# Reading a minibinder's interface with an integron gene cassette protein

How can a small protein cover a patch of aromatic and aliphatic side chains while also accommodating the charges and exposed backbone around it? Burying nonpolar surface is generally favorable, but polar groups that lose their water need new partners. This is the problem posed by our target, an integron gene cassette protein from Bacillaceae.

Target sequence: MLPITKVLELSTKHICEDTVALLDNILTSQIAAYQKEEFGWFIYVSSEENENTNIPDDLSTIISFARLNNCSWVMLDRDCDTIDELPIFDW

Starting minibinder, 91 residues: NNFYGLLRVVRIDARGNARLLLFVATTPEGEFPGAVSAKRDESGRWRALVKAHLLGKVYVRLVDLDITGEDDLLAAARRRIAEALEALENQ

The two are predicted to dock like this:
């Protein structure tokens, strides 16, 4: 297998305010998220579907979309564009 | 199964006094993502936050790094990541 990493780059407008609070908690363990300074997060997309995780619907939708497109990471960044395929939240 | 510290560096971001090293550790039990977020303080010393998700657990450790350049960052970060992942395995 080629050592290639695909990253889905998305605006933070694709997550709601409650999800931002979850991602800001450094001890959150149900989502493998790593803060990108004050601009957003990198979120790991596992190769296997999550079975028994309590993941907010907006994140679950993003992760499923990324996996469908063979991405192993999502980059959420306030400076990225939105895409039409995913819901947008006003906050 | 012994966790062996084989780490694939996914991404390195550098901006001003901040660095981010994003990685995935590959083991027989699966892929375990993590990140090293380093910042240089007022004295010029680098302090880093190591965060990783292993077997449904989150590991967070604040460490000092002796970094003078990008190559030094990678070497020091790999050493600290290996220590962090070993600690997660022993939990």
């Amino acid at each position: 297998m080629l050592p290639i990493t695909k990253v889905l780059e998305l605006s933070t407008k694709h997550i709601c305010e409650d999800t931002v609070a979850l991602l800001d908690n450094i001890l959150t363990s149900q989502i493998a998220a790593y803060q990108k300074e004050e601009f957003g997060w990198f979120i790991y997309v596992s190769s296997e579907e999550n079975e028994n995780t309590n993941i907010p619907d907006d994140l679950s939708t993003i992760i499923s979309f990324a996996r469908l497109n063979n991405c192993s990471w999502v980059m959420l960044d306030r400076d990225c564009d939105t895409i039409d395929e995913l819901p947008i939240f006003d906050w | 199964n012994n966790f062996y510290g084989l780490l694939r560096v996914v991404r390195i971001d550098a901006r001003g006094n901040a660095r981010l090293l994003l990685f995935v550790a590959t083991t027989p039990e699966g892929e375990f993502p993590g990140a090293v977020s380093a910042k240089r303080d007022e004295s010029g010393r680098w302090r880093a936050l190591v965060k990783a998700h292993l077997l449904g657990k989150v590991y967070v450790r604040l460490v000092d790094l002796d970094i003078t350049g990008e190559d030094d960052l990678l070497a020091a970060a790999r050493r600290r990541i290996a220590e962090a992942l070993e600690a997660l395995e022993n939990q």

Every structure and outcome here is computed, with no binding experiment behind it.

The binder meets the target with five strands. Strands 1 and 2 lie against target F42, strand 3 sits by target Y34 and Y44, and strands 4 and 5 face the target loop around I26 and S29. Each round mutates the running best, initially the starting design, and is judged against it.

## The aromatic face and the helix behind the strands

How would binding shift if the binder took on G34E? It is predicted to weaken sharply. Binder G34, in strand 3, only grazes target Y34, and with glutamate there the complex cannot be modelled reliably. A long, charged side chain may be hard to accommodate so near the aromatic face. The starting design remains the running best.

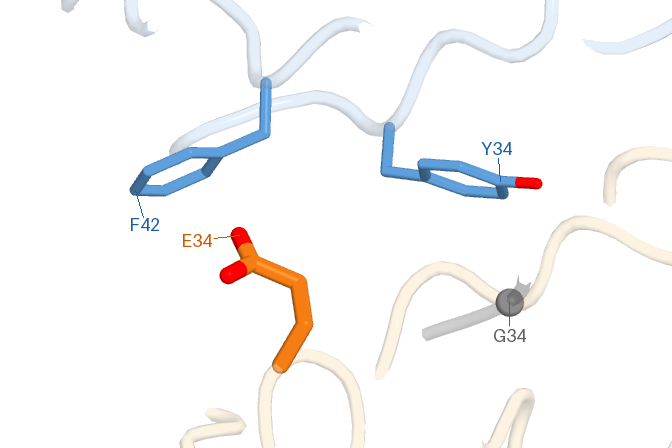
G34E laid onto the earlier design's pose, with the old side chain gray, the new one orange, and target Y34 and F42 blue. The close-ups each come from a single predicted structure, whose polar contacts are dashed; some don't hold up in repeat predictions, and the text doesn't count them.

True or false: R8S/L20V would boost the binder's affinity? True, predicted affinity rises. In binder strand 1, R8 hydrogen-bonds to target T5, whereas serine makes no lasting contact. In strand 2, valine rests against target F42 just as leucine does. The shorter branch may fit that ring better, but the two mutations are not tested separately. Both carry forward in the new running best.

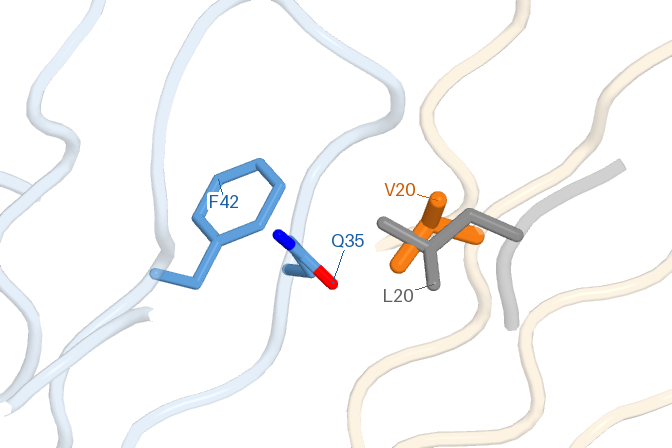
L20V beside target Q35 and F42.

Does L74E improve recognition of the target? No, predicted recognition is about the same. Binder position 74 lies in helix 1, where neither leucine nor glutamate steadily touches the target, which may be why the new charge is tolerated. The mutation is not kept.

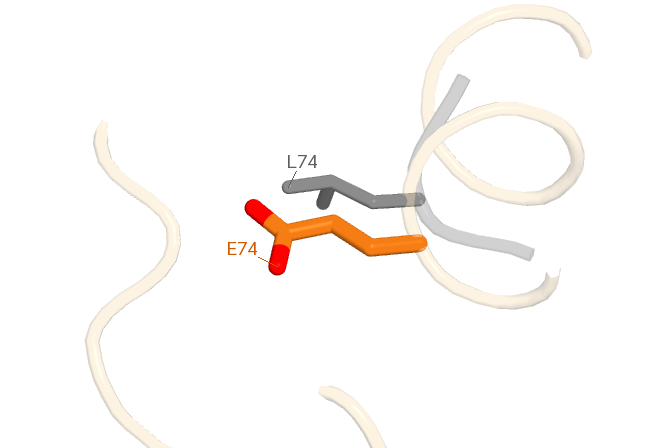
L74E, with no target residue near enough to draw.

Is R11L/E31G better, worse or the same as the running best? Far worse in the prediction. Binder R11, in strand 1, forms a salt bridge with target E9 and leans on F42, while binder E31, in strand 3, hydrogen-bonds to target Y44 and S47. Leucine and glycine cannot supply those polar side-chain interactions, and the variant has no dependable placement on the target. Either loss could be responsible.

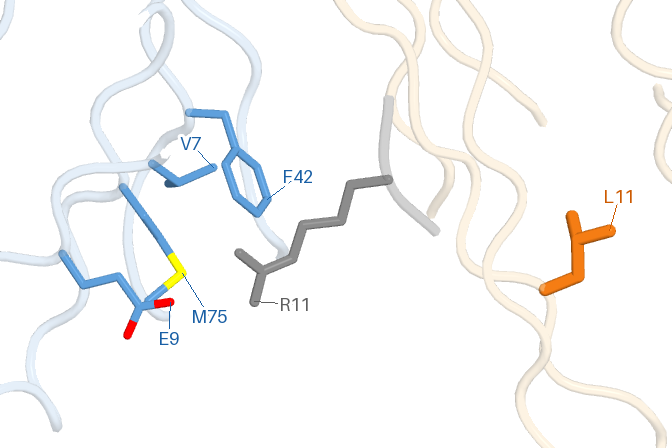
R11L laid onto the earlier design's pose, near target V7, E9, F42 and M75.

## The target loop and neighboring Y34

How does P33A/H53N alter the way the binder recognizes the target? Modelled recognition hardly changes. Alanine in binder strand 3 preserves proline's backbone hydrogen bond to target Y34 and its contact with Y44, and also meets W73. In strand 4, asparagine gives up histidine's bonds to the backbone of target T28 and I31, but still touches A32 and hydrogen-bonds to Y34. New bonds from binder S37 and K51 to the target backbone may compensate. Neither mutation is retained.

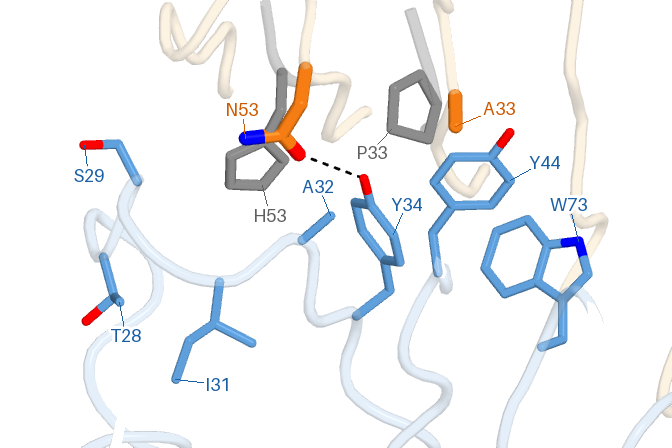
H53N and P33A among target residues including A32, Y34, Y44 and W73.

What would happen to binding with K51R/V58L? It would likely weaken a great deal. Binder K51, in strand 4, donates hydrogen bonds to the backbone of target I26 and A33. Arginine loses both and merely rests on target Y34, suggesting that positive charge alone is insufficient. In strand 5, leucine touches target L27 where valine touches S29, so the blame could be shared.

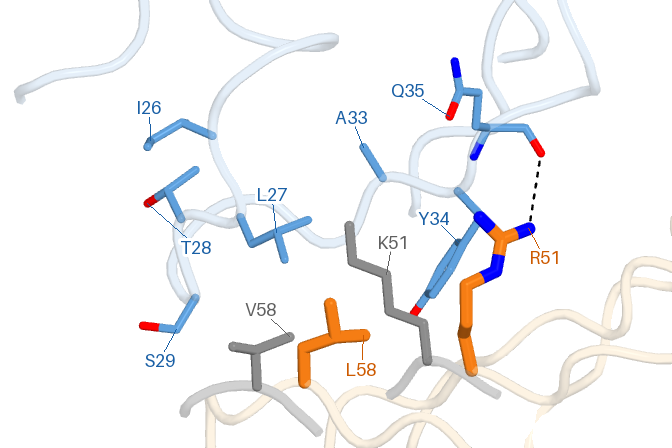
K51R and V58L with target residues including I26, L27, S29, A33 and Y34.

Is it true that L49F/A52Y would raise affinity? False; computed affinity falls. Both mutations put rings into binder strand 4, yet phenylalanine meets the same target I26 as leucine, and tyrosine, like alanine, only brushes target Y34. The extra bulk finds no new partner and may shift the binder, since its V24 and E31 stop packing against target Y44.

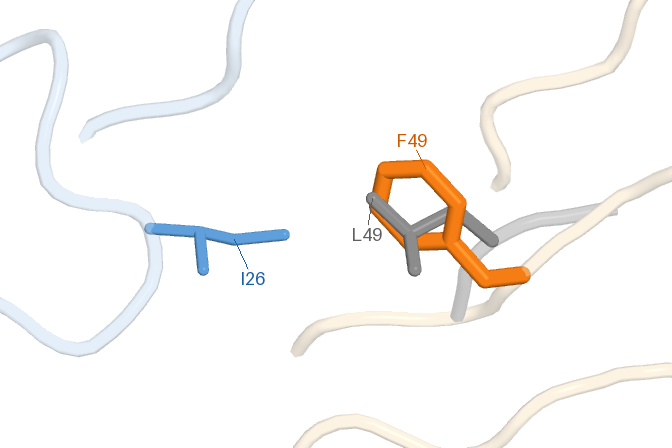
L49F next to target I26.

## Strand 2 and the binder's N-terminal loop

Does V20A/V24T give better recognition? No, predicted recognition becomes much worse. In binder strand 2, V20 covers target F42, and V24 covers target Y44 and W73. Alanine scarcely reaches F42, and threonine, which swaps a methyl for a hydroxyl, only skims W73. Poorer nonpolar cover of these target rings is a plausible cause, though neither mutation is isolated.

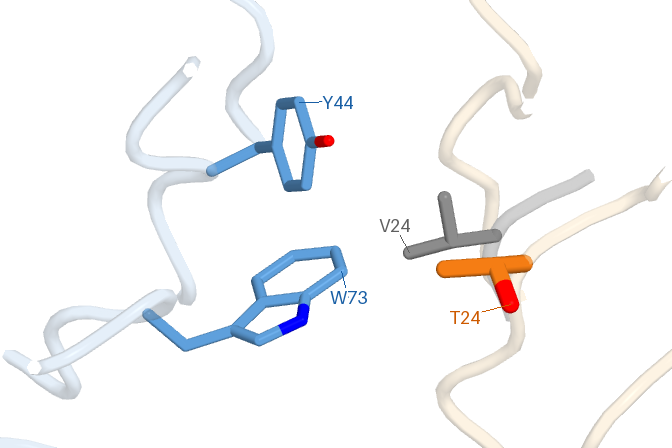
V24T beside target Y44 and W73.

Would F23M bind better than the running best, worse, or equally well? Worse, by prediction. Binder position 23 is in strand 2, and both phenylalanine and methionine make only glancing contact with target W73. The interface contacts do not explain the decline.

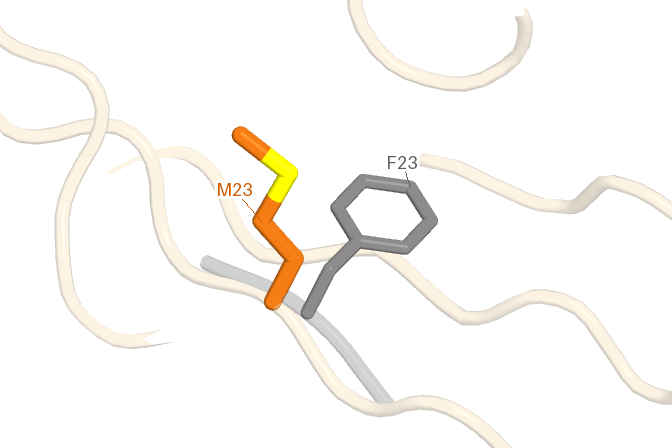
F23M, with no target residue within drawing range.

What does F3Y do to recognition? It is expected to worsen. The mutation adds a hydroxyl in a binder loop, where neither ring holds a contact with the target. Elsewhere, binder V24 and E31 lose their packing against target Y44 while other contacts form, but nothing clearly links these shifts to the hydroxyl.

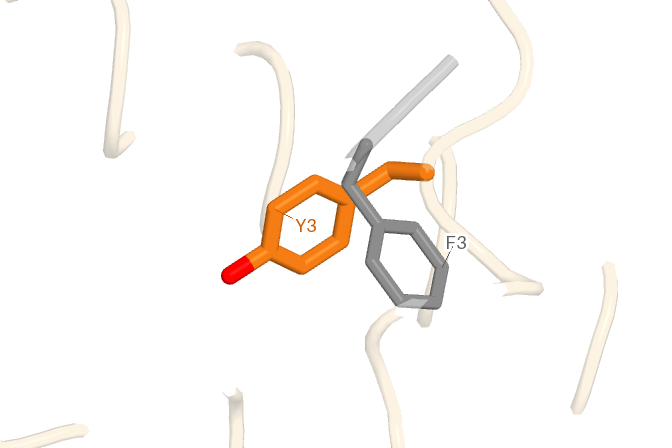
F3Y with the old binder laid onto the new pose and no target residue close enough to show.

## Charged side chains across the strands

How would binding respond to R15D/K51E? It would probably weaken severely. Binder R15, in strand 1, lies on target F39 and forms salt bridges with D77 and D79, despite the like charge of target K36 nearby. Aspartate holds none of these contacts. Glutamate at binder position 51 cannot donate lysine's hydrogen bonds to the target backbone and keeps only the contact with target Y34. Either charge reversal could be costly.

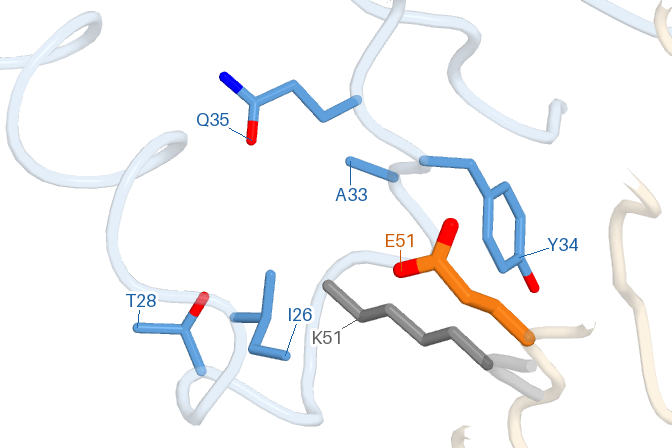
K51E near target I26, T28, A33, Y34 and Q35.

True or false: K51L alone would increase affinity? False, predicted affinity drops steeply. Leucine still lies against target Y34, but loses lysine's packing with I26 and its bonds to the backbone of target I26 and A33. Arginine and glutamate lose those bonds too, so lysine's amino group seems particularly well placed to serve these carbonyls.

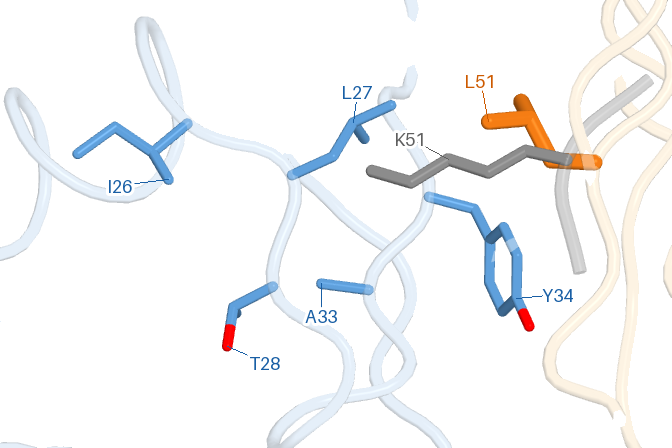
K51L near target I26, L27, T28, A33 and Y34.

Does K57Q help the binder recognize its target? No, modelled recognition worsens. Neither lysine nor glutamine at this spot in binder strand 5 has a persistent target partner. Binder E31 loses its hydrogen bonds to target S47, but the contacts leave the cause unclear.

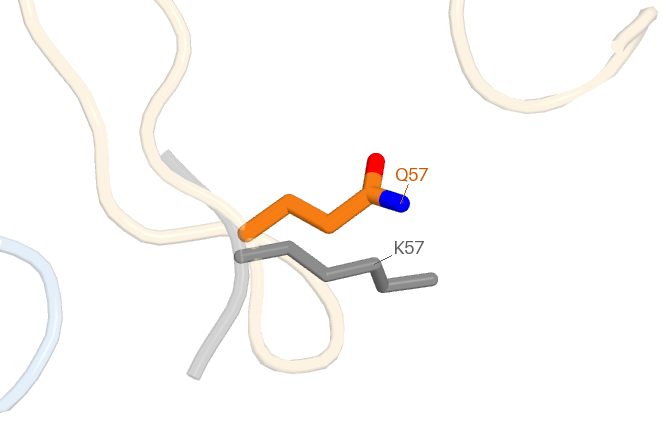
K57Q, with no target residue close enough to appear.

## From the aromatic face to the target loop

Is L22M/E31D an improvement, a setback or a tie? A predicted setback. Methionine in binder strand 2 retains leucine's contacts with target F42 and W73. Aspartate, one methylene shorter than glutamate, loses the hydrogen bonds to target Y44 and S47 and hardly reaches Y44 at all. Shorter reach may matter, although a cost from the more flexible methionine cannot be excluded.

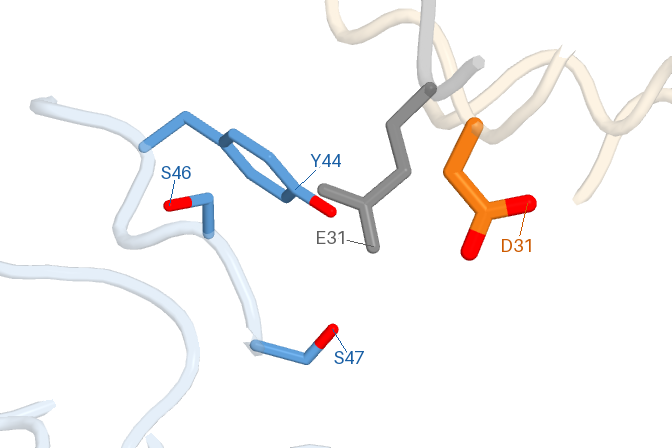
E31D beside target Y44, S46 and S47.

How does H53F change recognition? In the prediction it deteriorates greatly. Phenylalanine in binder strand 4 still sits against target S29 and A32, but cannot make histidine's hydrogen bonds to target Y34 or the backbone of T28 and I31. Asparagine, tolerated earlier alongside P33A, keeps the Y34 bond, which suggests that hydrogen bonding matters more here than having a ring.

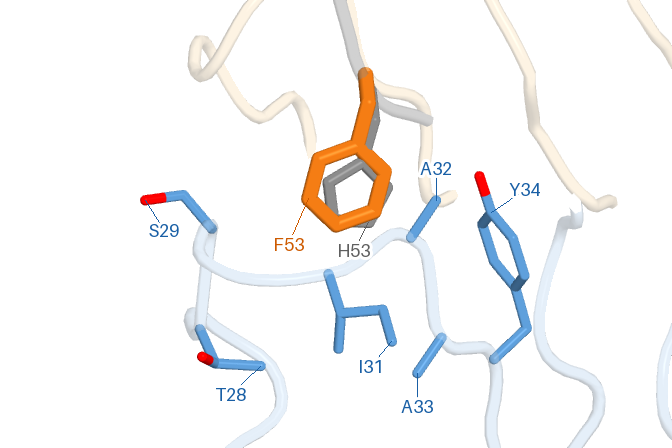
H53F among target residues including T28, S29, I31, A32 and Y34.

Which way would binding move with V58A? It would likely become much weaker. Binder V58, in strand 5, rests on target S29, and alanine touches both S29 and L27, so the local contacts offer no simple explanation. Valine generally favors strand structure more than alanine does, and it may help hold this part of the binder in shape.

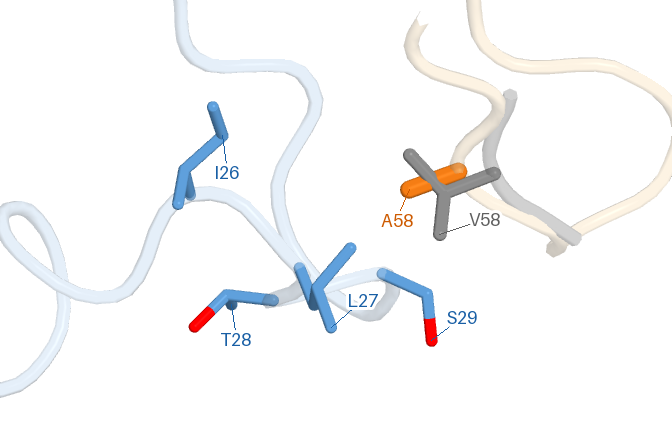
V58A facing target I26, L27, T28 and S29.

True or false: G34A would boost affinity for the target? True, computed affinity goes up. Like glycine, alanine in binder strand 3 only grazes target Y34 and W73, but neighboring binder P33 now settles against both rings. Meanwhile binder V24 and E31 stop packing against target Y44, and E31 loses its bond to the backbone of target S47. Similar shifts occur in poorer variants, so they cannot explain the gain alone. A methyl group may steady the strand while fitting where glutamate apparently does not. G34A joins the running best.

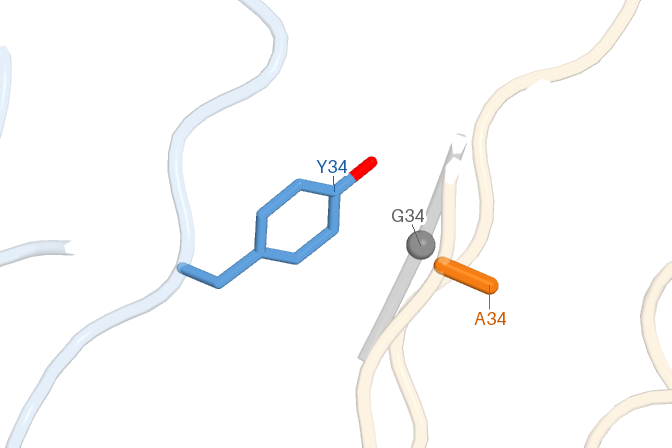
G34A next to target Y34.

## Strand 1 and the target's acidic residues

Does R11V confer improved recognition? No, recognition is predicted to decline. Valine in binder strand 1 maintains arginine's contact with target F42 but gives up the salt bridge to E9. Together with the earlier round containing R11L, this suggests that a nonpolar side chain does only part of arginine's job.

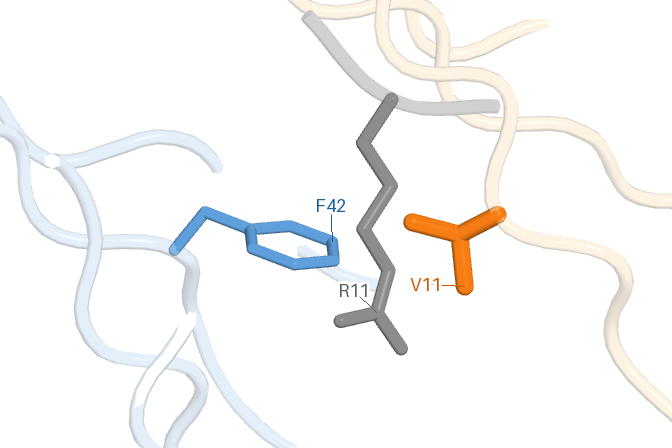
R11V near target F42, with the old binder laid onto the new pose.

Is R15E better, worse or the same as the running best for binding? Far worse, as modelled. Glutamate in binder strand 1 has no stable target contact, forfeiting arginine's packing against target F39 and its salt bridges with D77 and D79. Binder R11 also loses hold of target E9 and F42. Repulsion from the target's aspartates would fit both this round and the one containing R15D.

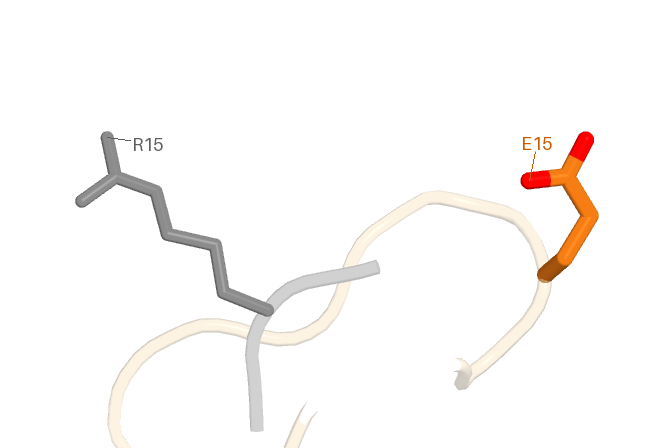
R15E with the old binder laid onto the new pose and no target residue near enough to draw.

## The whole interface

The best design overall is R8S/L20V/G34A, which is predicted to bind far better than the start and has a confidently modelled interface.

Final sequence: NNFYGLLSVVRIDARGNARVLLFVATTPEGEFPAAVSAKRDESGRWRALVKAHLLGKVYVRLVDLDITGEDDLLAAARRRIAEALEALENQ

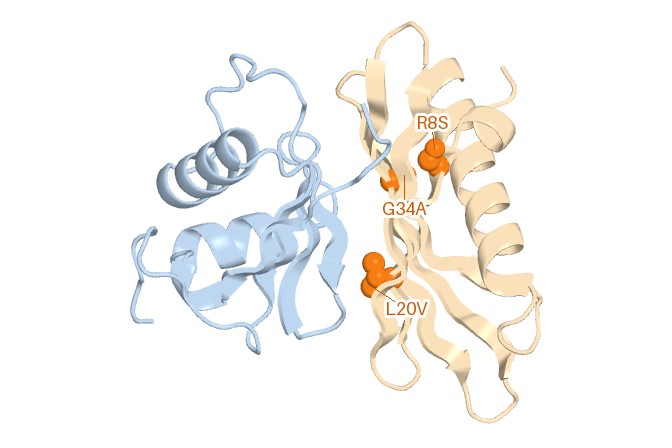
The final complex, with the target pale blue, the binder pale orange, and side chains that differ from the start as orange spheres.

Over the target's aromatic face, the predictions favor compact nonpolar side chains. Binder V20, L22 and V24 cover target F42 and W73, while binder P33 meets target Y34, Y44 and W73. Alanine is the best residue tried at binder position 34. Acidic bulk there fares badly, as does shrinking binder V20 while making V24 polar.

At the target loop, they favor well-placed hydrogen-bond donors: lysine at binder position 51 for the backbone of target I26 and A33, and histidine, or possibly asparagine, at 53 for target Y34. Purely nonpolar replacements at these two positions are disfavored, and so is trimming binder V58 to alanine.

Opposite the target's acidic residues, they favor arginine, with binder R11 pairing with target E9 and binder R15 with target D77 and D79. Removing the first charge or reversing the second is best avoided. Even binder F3, F23 and K57, which have little or no target contact, are preferred over the mild replacements tried, so a position off the interface is not automatically free to change.